The starting design was an 88-residue helical minibinder directed at a DUF2093 domain-containing protein from Alphaproteobacteria. All structures and effects on binding described here were computed, and none was tested experimentally.

Target sequence: MLDRNDAFGQEAQIEYLDAHFRVVRPGKFVRCAVTGDPIPLDRLVYWSVERQEPYSSHQAVMQRLGLKPKGADGASGTNGS

Starting design: SKEEVKEVKTALKNFRKQIDDLKEIADEYLDNIDKYVKFLRELLEAILKRIEKLPEKDRKRYEKIAKALQKEFEETIKKIKEKKEKSQ

Predicted starting complex, target first:
Amino acid sequence: MLDRNDAFGQEAQIEYLDAHFRVVRPGKFVRCAVTGDPIPLDRLVYWSVERQEPYSSHQAVMQRLGLKPKGADGASGTNGS
Amino acid sequence: SKEEVKEVKTALKNFRKQIDDLKEIADEYLDNIDKYVKFLRELLEAILKRIEKLPEKDRKRYEKIAKALQKEFEETIKKIKEKKEKSQ
């Protein structure tokens, strides 16, 4: 019998604040709002207070902010499509 | 208070990592990094405000750490702006 939450432990419920977060419901991880990846609480560095969501990396933050790398990989004209 | 100090300490440690990340990505995102810089600047301001609310015995220690990180952050931004001007 497979239980996906048992494989990762309990997902935490977090309140995100300007310079820290507060655990509302105990757990071992949260999921990145951009990538869906699990983030252990001791590795949680990035989040949005406004959106109340965590991010797994600075790349995820950049994507959420709508930022693109130099020489953008848009749908047109480049081999990145 | 002890939890507040720990939270500030963790926030400063995380901000160190965020500065390192900024340095890593600056060349890749040179043209539109301003939103990310603004995000980090607002975070630093929030950390500084929480340090001001710490008890006097802890405030001086963490103000010193935060000011060092602030200096490094501003130097990083200055380098990014210099690269941005050259690449125009």

The binder met the target mainly through its first two helices. Helix 1 ran from the target's Ala19 and His20, past the loop residues Val45 and Tyr46, to His58 and Met62 on a target helix and the loop from Leu67 to Lys70. Helix 2 lay alongside, placing the binder's Tyr36 against the target's Val61, Met62 and Leu65, and reaching the target's Asp18 with its far end. Each mutant was built on the best design so far, the current lead, and compared with it.

## Asn14 to Glu

With Asn14 changed to Glu, predicted affinity was roughly maintained. Asn14, in helix 1, had rested against the target's Val45, whereas the longer glutamate hydrogen-bonded to the target's Tyr46. The binder shifted, losing contacts with the target's Ala19 and His20 while making others farther along. Gains and losses apparently balanced, and the swap was not kept.

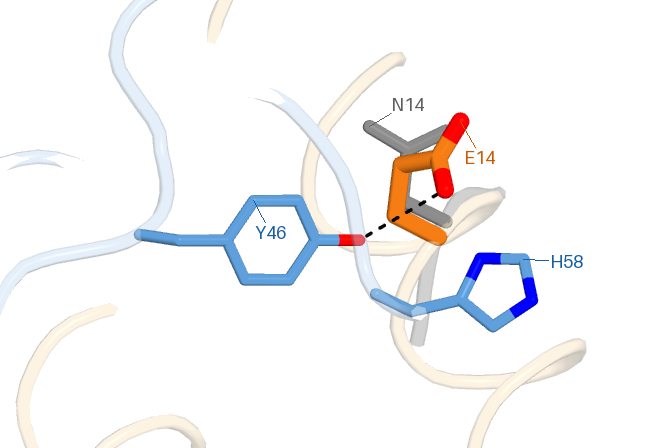
Asn14 to Glu near the target's Tyr46 and His58, with the old binder laid onto the new pose, the old side chain gray, the new one orange and target residues blue. Each close-up shows one of several predicted models, with close polar atoms joined by dashes; some don't hold up in repeat predictions, and the text doesn't count them.

## Glu7 to Leu and Gln18 to Asn

Swapped into the current lead, Glu7 to Leu and Gln18 to Asn scarcely altered modeled binding. Leucine touched the target's His20, as glutamate had. Gln18 had hydrogen-bonded to the backbone of the target's Val45, and the shorter asparagine bonded to the target's Tyr46 instead, which may have compensated. Neither swap was carried forward.

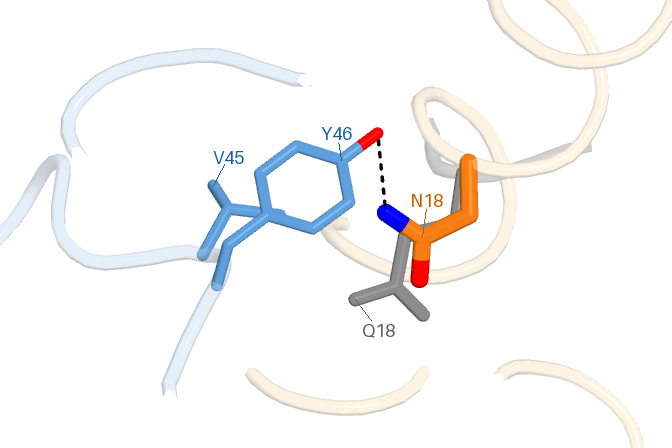
Gln18 to Asn beside the target's Val45 and Tyr46.

## Glu82 to Ala

For Glu82 to Ala, the prediction was that binding held. This helix 3 position made no lasting contact with the target as either residue, so the starting design remained the lead.

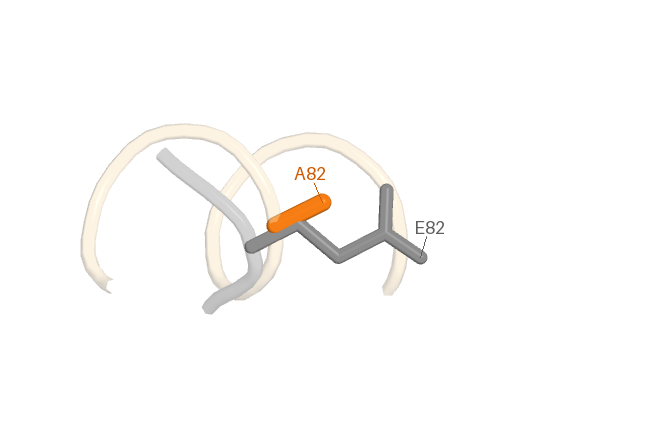
Glu82 to Ala, with no target residue close enough to be drawn.

## Gln18 to His and Asp21 to Leu

Together, Gln18 to His and Asp21 to Leu made predicted binding weaker, and the mutant could not be placed reliably on the target. Both original helix 1 residues had formed hydrogen bonds, Gln18 to the target's Val45 backbone and Asp21 to its Tyr46 and His58. Leucine cannot replace such bonds, but the effects of the two swaps could not be separated.

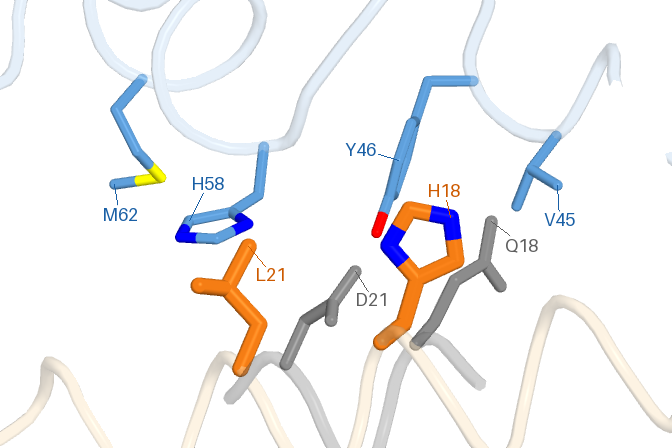
Gln18 to His and Asp21 to Leu, with the target's Val45, Tyr46, His58 and Met62.

## Ala46 to Asp

In silico, Ala46 to Asp lowered affinity and left the binding arrangement uncertain. The alanine, in helix 2, had sat against the target's Asp18, so the swap probably brought like charges together.

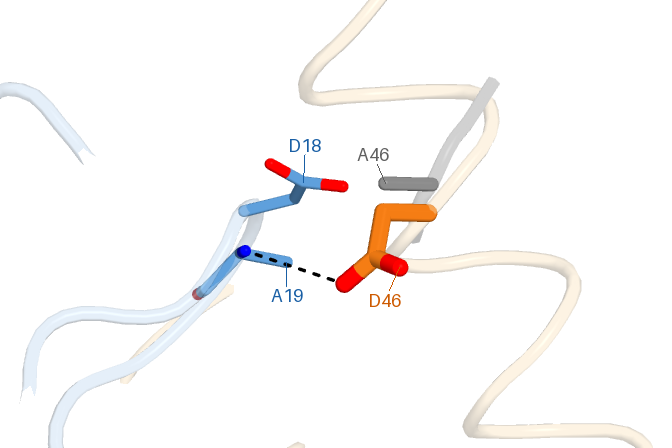
Ala46 to Asp near the target's Asp18 and Ala19.

## Ile25 to Ser

When Ile25 became Ser, predicted affinity increased greatly. Isoleucine had leaned on the target's His58 and Met62 from helix 1; serine still touched the methionine and hydrogen-bonded to the histidine. The binder's Tyr36 and Phe39 gained contacts with the target's His58 and Val61, respectively, and its Arg50 bonded to the target's His20. A small polar residue seemed to suit the histidine and to let helix 2 settle closer. This mutant became the current lead.

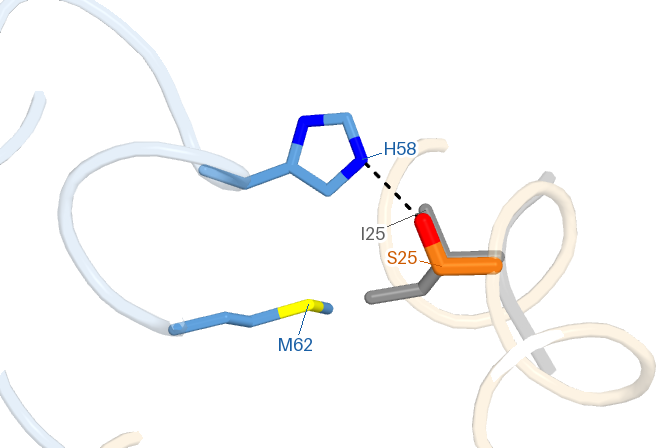
Ile25 to Ser beside the target's His58 and Met62.

## Asp31 to Thr

Introduced into the new lead, Asp31 to Thr severely impaired modeled binding, and no dependable arrangement emerged. Asp31 had no persistent target contact, so the interface did not explain the loss. The aspartate may have helped shape the binder's loop between helices 1 and 2.

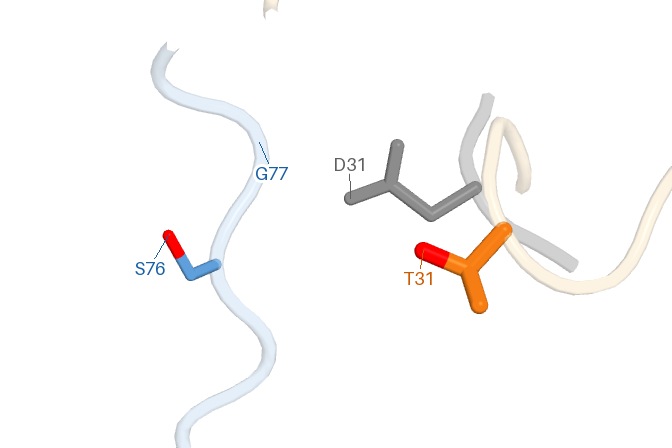
Asp31 to Thr, laid onto the earlier pose, with the target's Ser76 and Gly77.

## Asp31 to Glu

With Asp31 to Glu, binding was predicted to worsen. Glutamate likewise made no lasting target contact, and the binder's nearby Glu28 lost touch with the target's Pro69. Since retaining the charge was insufficient, the loop may have depended on aspartate's particular geometry.

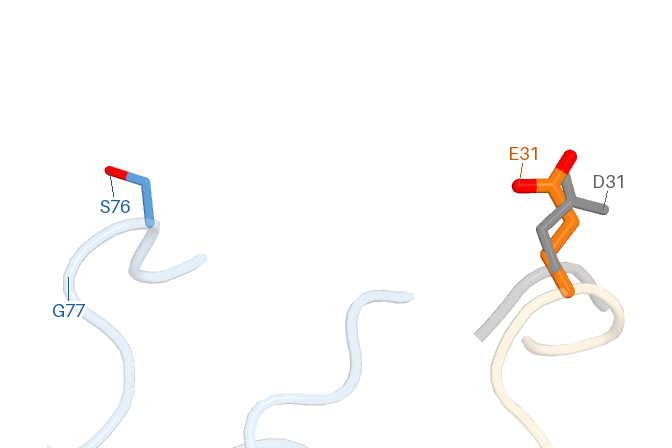
Asp31 to Glu, with the target's Ser76 and Gly77.

## Gln18 to Glu

Gln18 to Glu made computed binding much weaker, leaving the binder's position unresolved. Glutamate has nearly the shape of glutamine but adds a charge and cannot donate a hydrogen bond. It probably could not reproduce the bond to the target's Val45 backbone.

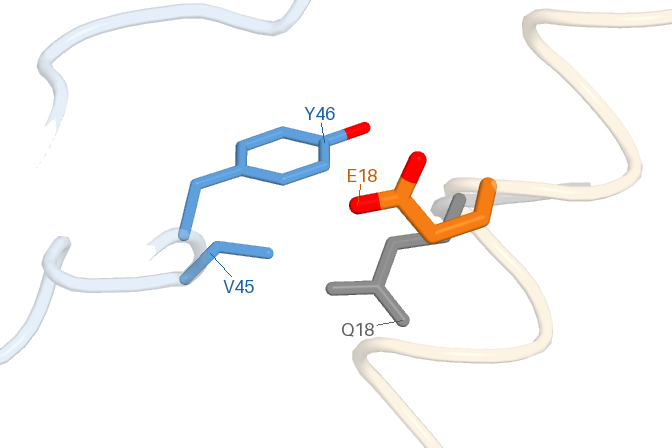
Gln18 to Glu, laid onto the earlier pose, beside the target's Val45 and Tyr46.

## Phe39 to Tyr

Phe39 to Tyr was expected to lower affinity. Phenylalanine, in helix 2, had touched the target's Tyr46 and Val61. Tyrosine kept the valine contact and hydrogen-bonded to the backbone of the target's Trp47, but the binder's Arg50 lost its bond to the target's His20, and contacts with the target's Leu65 and Pro69 changed or disappeared. Accommodating the hydroxyl may have cost more than it returned.

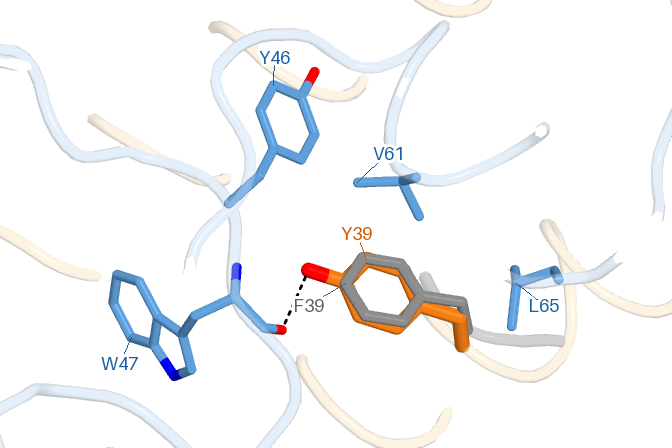
Phe39 to Tyr among the target's Tyr46, Trp47, Val61 and Leu65.

## Lys17 to Glu

On changing Lys17 to Glu, predicted affinity fell sharply, and the complex could not be modeled with confidence. The lysine had lain against the target's Val45 from helix 1. Losing its long aliphatic stem or reversing its charge could have been responsible; the contacts did not distinguish these possibilities.

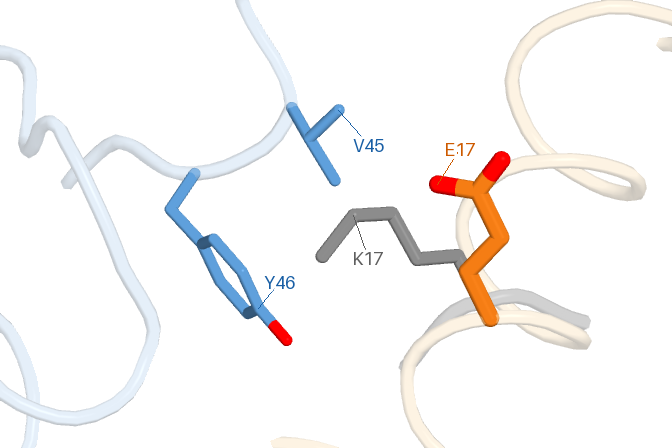
Lys17 to Glu, laid onto the earlier pose, near the target's Val45 and Tyr46.

## Glu7 to Gln and Glu42 to Lys

Added to the current lead, Glu7 to Gln and Glu42 to Lys boosted predicted binding. Glutamine kept the contact with the target's His20. In helix 2, lysine grazed the target's Glu50, where glutamate had made no lasting contact, and the binder's Asp21 gained a hydrogen bond to the target's His58. Making the binder less negative near acidic target residues may have helped, although neither swap could be credited alone. Both were carried forward.

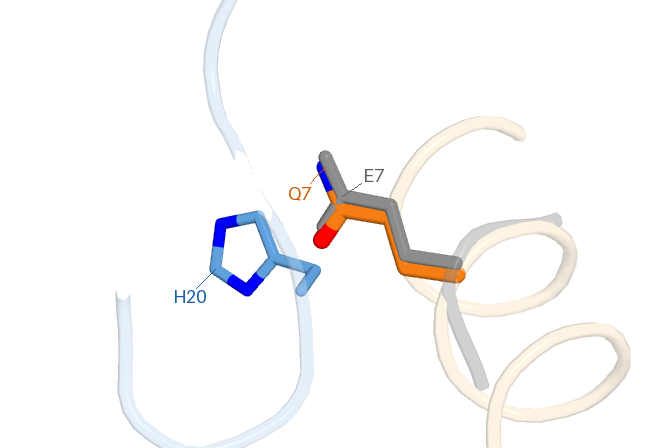
Glu7 to Gln beside the target's His20.

## Gln18 to Trp

For Gln18 to Trp, modeled binding worsened markedly. The indole touched the target's Tyr46 and Val61 but gave up the bond to its Val45 backbone, and the binder's Tyr36 lost its hydrogen bond to the target's Tyr46. Added bulk apparently could not substitute for a well-placed neutral amide.

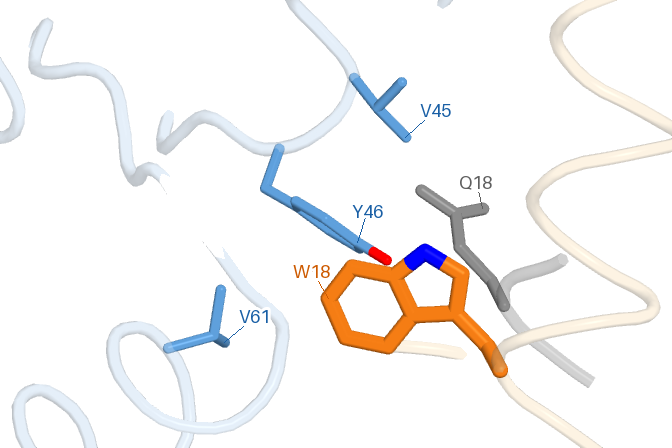
Gln18 to Trp with the target's Val45, Tyr46 and Val61.

## Tyr36 to Val

Tyr36 to Val made predicted binding far weaker. The tyrosine had hydrogen-bonded to the target's Tyr46 and lain against its His58, Val61, Met62 and Leu65, whereas valine held none of these contacts. The binder's Glu28 and Tyr29 also lost much of their hold on the target's loop from Leu67 to Lys70. Valine was probably too short to fill the site.

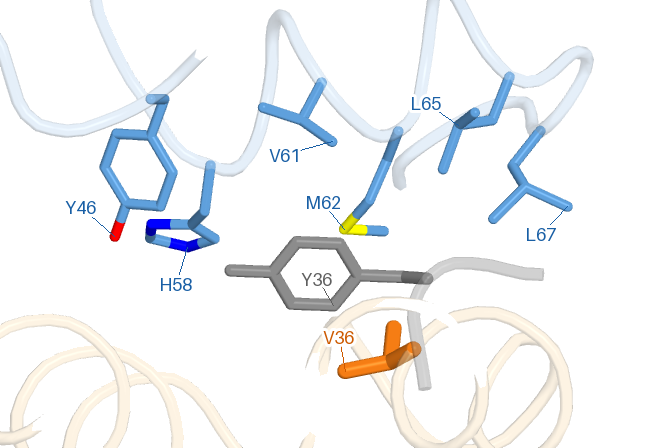
Tyr36 to Val with the target's Tyr46, His58, Val61, Met62, Leu65 and Leu67.

## Tyr36 to Phe

In silico, Tyr36 to Phe raised affinity. Phenylalanine sat against the target's Tyr46, His58, Val61 and Met62, although the hydroxyl's hydrogen bond was gone, as was that from the binder's Asp21 to the target's His58. Taken with the valine mutant, this suggested that the largely nonpolar site needed the ring and was better filled without the hydroxyl. The mutant became the current lead.

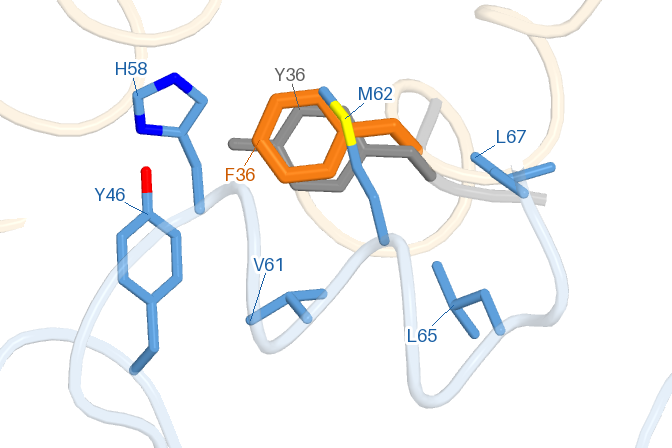
Tyr36 to Phe with the target's Tyr46, His58, Val61, Met62, Leu65 and Leu67.

## Phe39 to Asn

With Phe39 changed to Asn, predicted affinity decreased. Phenylalanine had rested on the target's Val61, while asparagine only brushed its Leu65. As tyrosine had also fared worse, the position appeared to prefer a wholly nonpolar side chain.

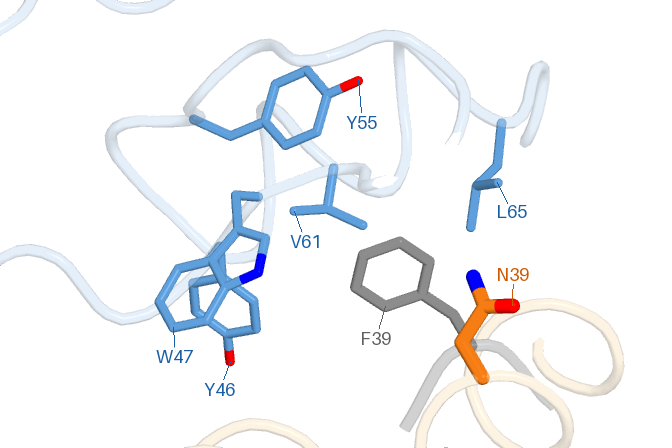
Phe39 to Asn with the target's Tyr46, Trp47, Tyr55, Val61 and Leu65.

## Asn14 to Asp and Ile47 to Thr

Swapped into the current lead, Asn14 to Asp and Ile47 to Thr greatly impaired computed binding, and no reliable placement was found. Asn14 had touched the target's Val45, while Ile47 had no lasting target contact and may have supported the binder's fold. Glutamate had earlier been tolerated at position 14, so charge alone was an unconvincing explanation, and neither swap could be singled out.

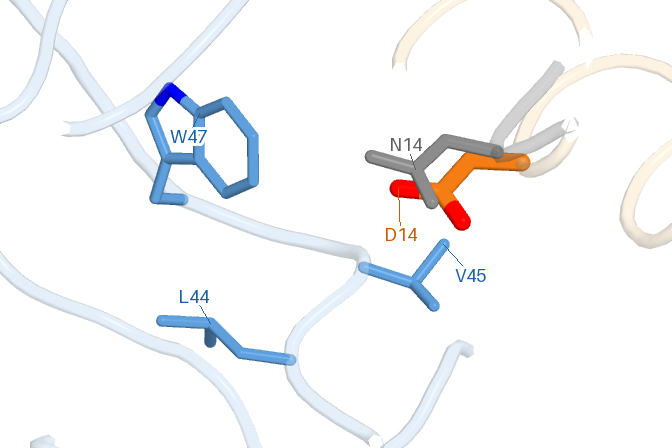
Asn14 to Asp, laid onto the earlier pose, near the target's Leu44, Val45 and Trp47.

## The final design and the target's preferences

The best design overall combined Glu7 to Gln, Ile25 to Ser, Tyr36 to Phe and Glu42 to Lys. It was predicted to bind far better than the starting design, with a confidently modeled interface.

Final design: SKEEVKQVKTALKNFRKQIDDLKESADEYLDNIDKFVKFLRKLLEAILKRIEKLPEKDRKRYEKIAKALQKEFEETIKKIKEKKEKSQ

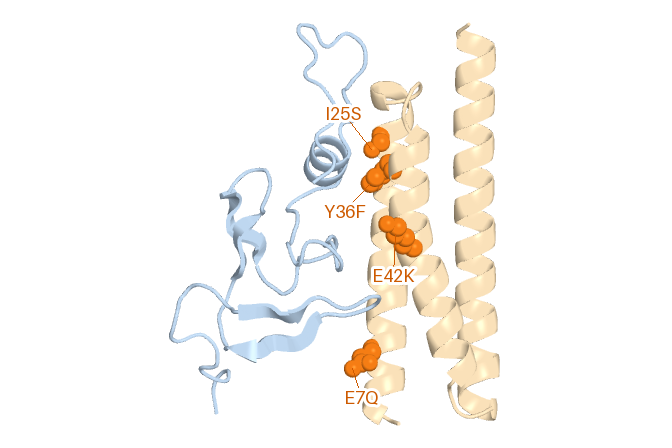
The final complex, with the target pale blue, the binder pale orange and the side chains that differ from the start as orange spheres.

The predictions favored nonpolar aromatic rings at binder positions 36 and 39, over the target's surface around Val61, and a small hydrogen-bonding residue at 25, facing the target's His58. They favored a neutral amide at 18 beside the target's Val45 and Tyr46, and the retention of the binder's Lys17, Ala46 and loop residue Asp31. The binder's Gln7 and Lys42 were favored as a pair. At the ends of the final interface, the binder's Tyr29 lay along the target's loop from Leu67 to Pro69, and its Arg50 formed a salt bridge with the target's Asp18, though neither was varied.

The predictions argued against acidic residues at binder positions 17, 18 and 46, a bulky ring at 18, a short side chain at 36 and polar groups at 39. They favored a new hydrogen bond where the surrounding fit also improved, as with serine at 25, but not where it came at the expense of other contacts, as with tyrosine at 39.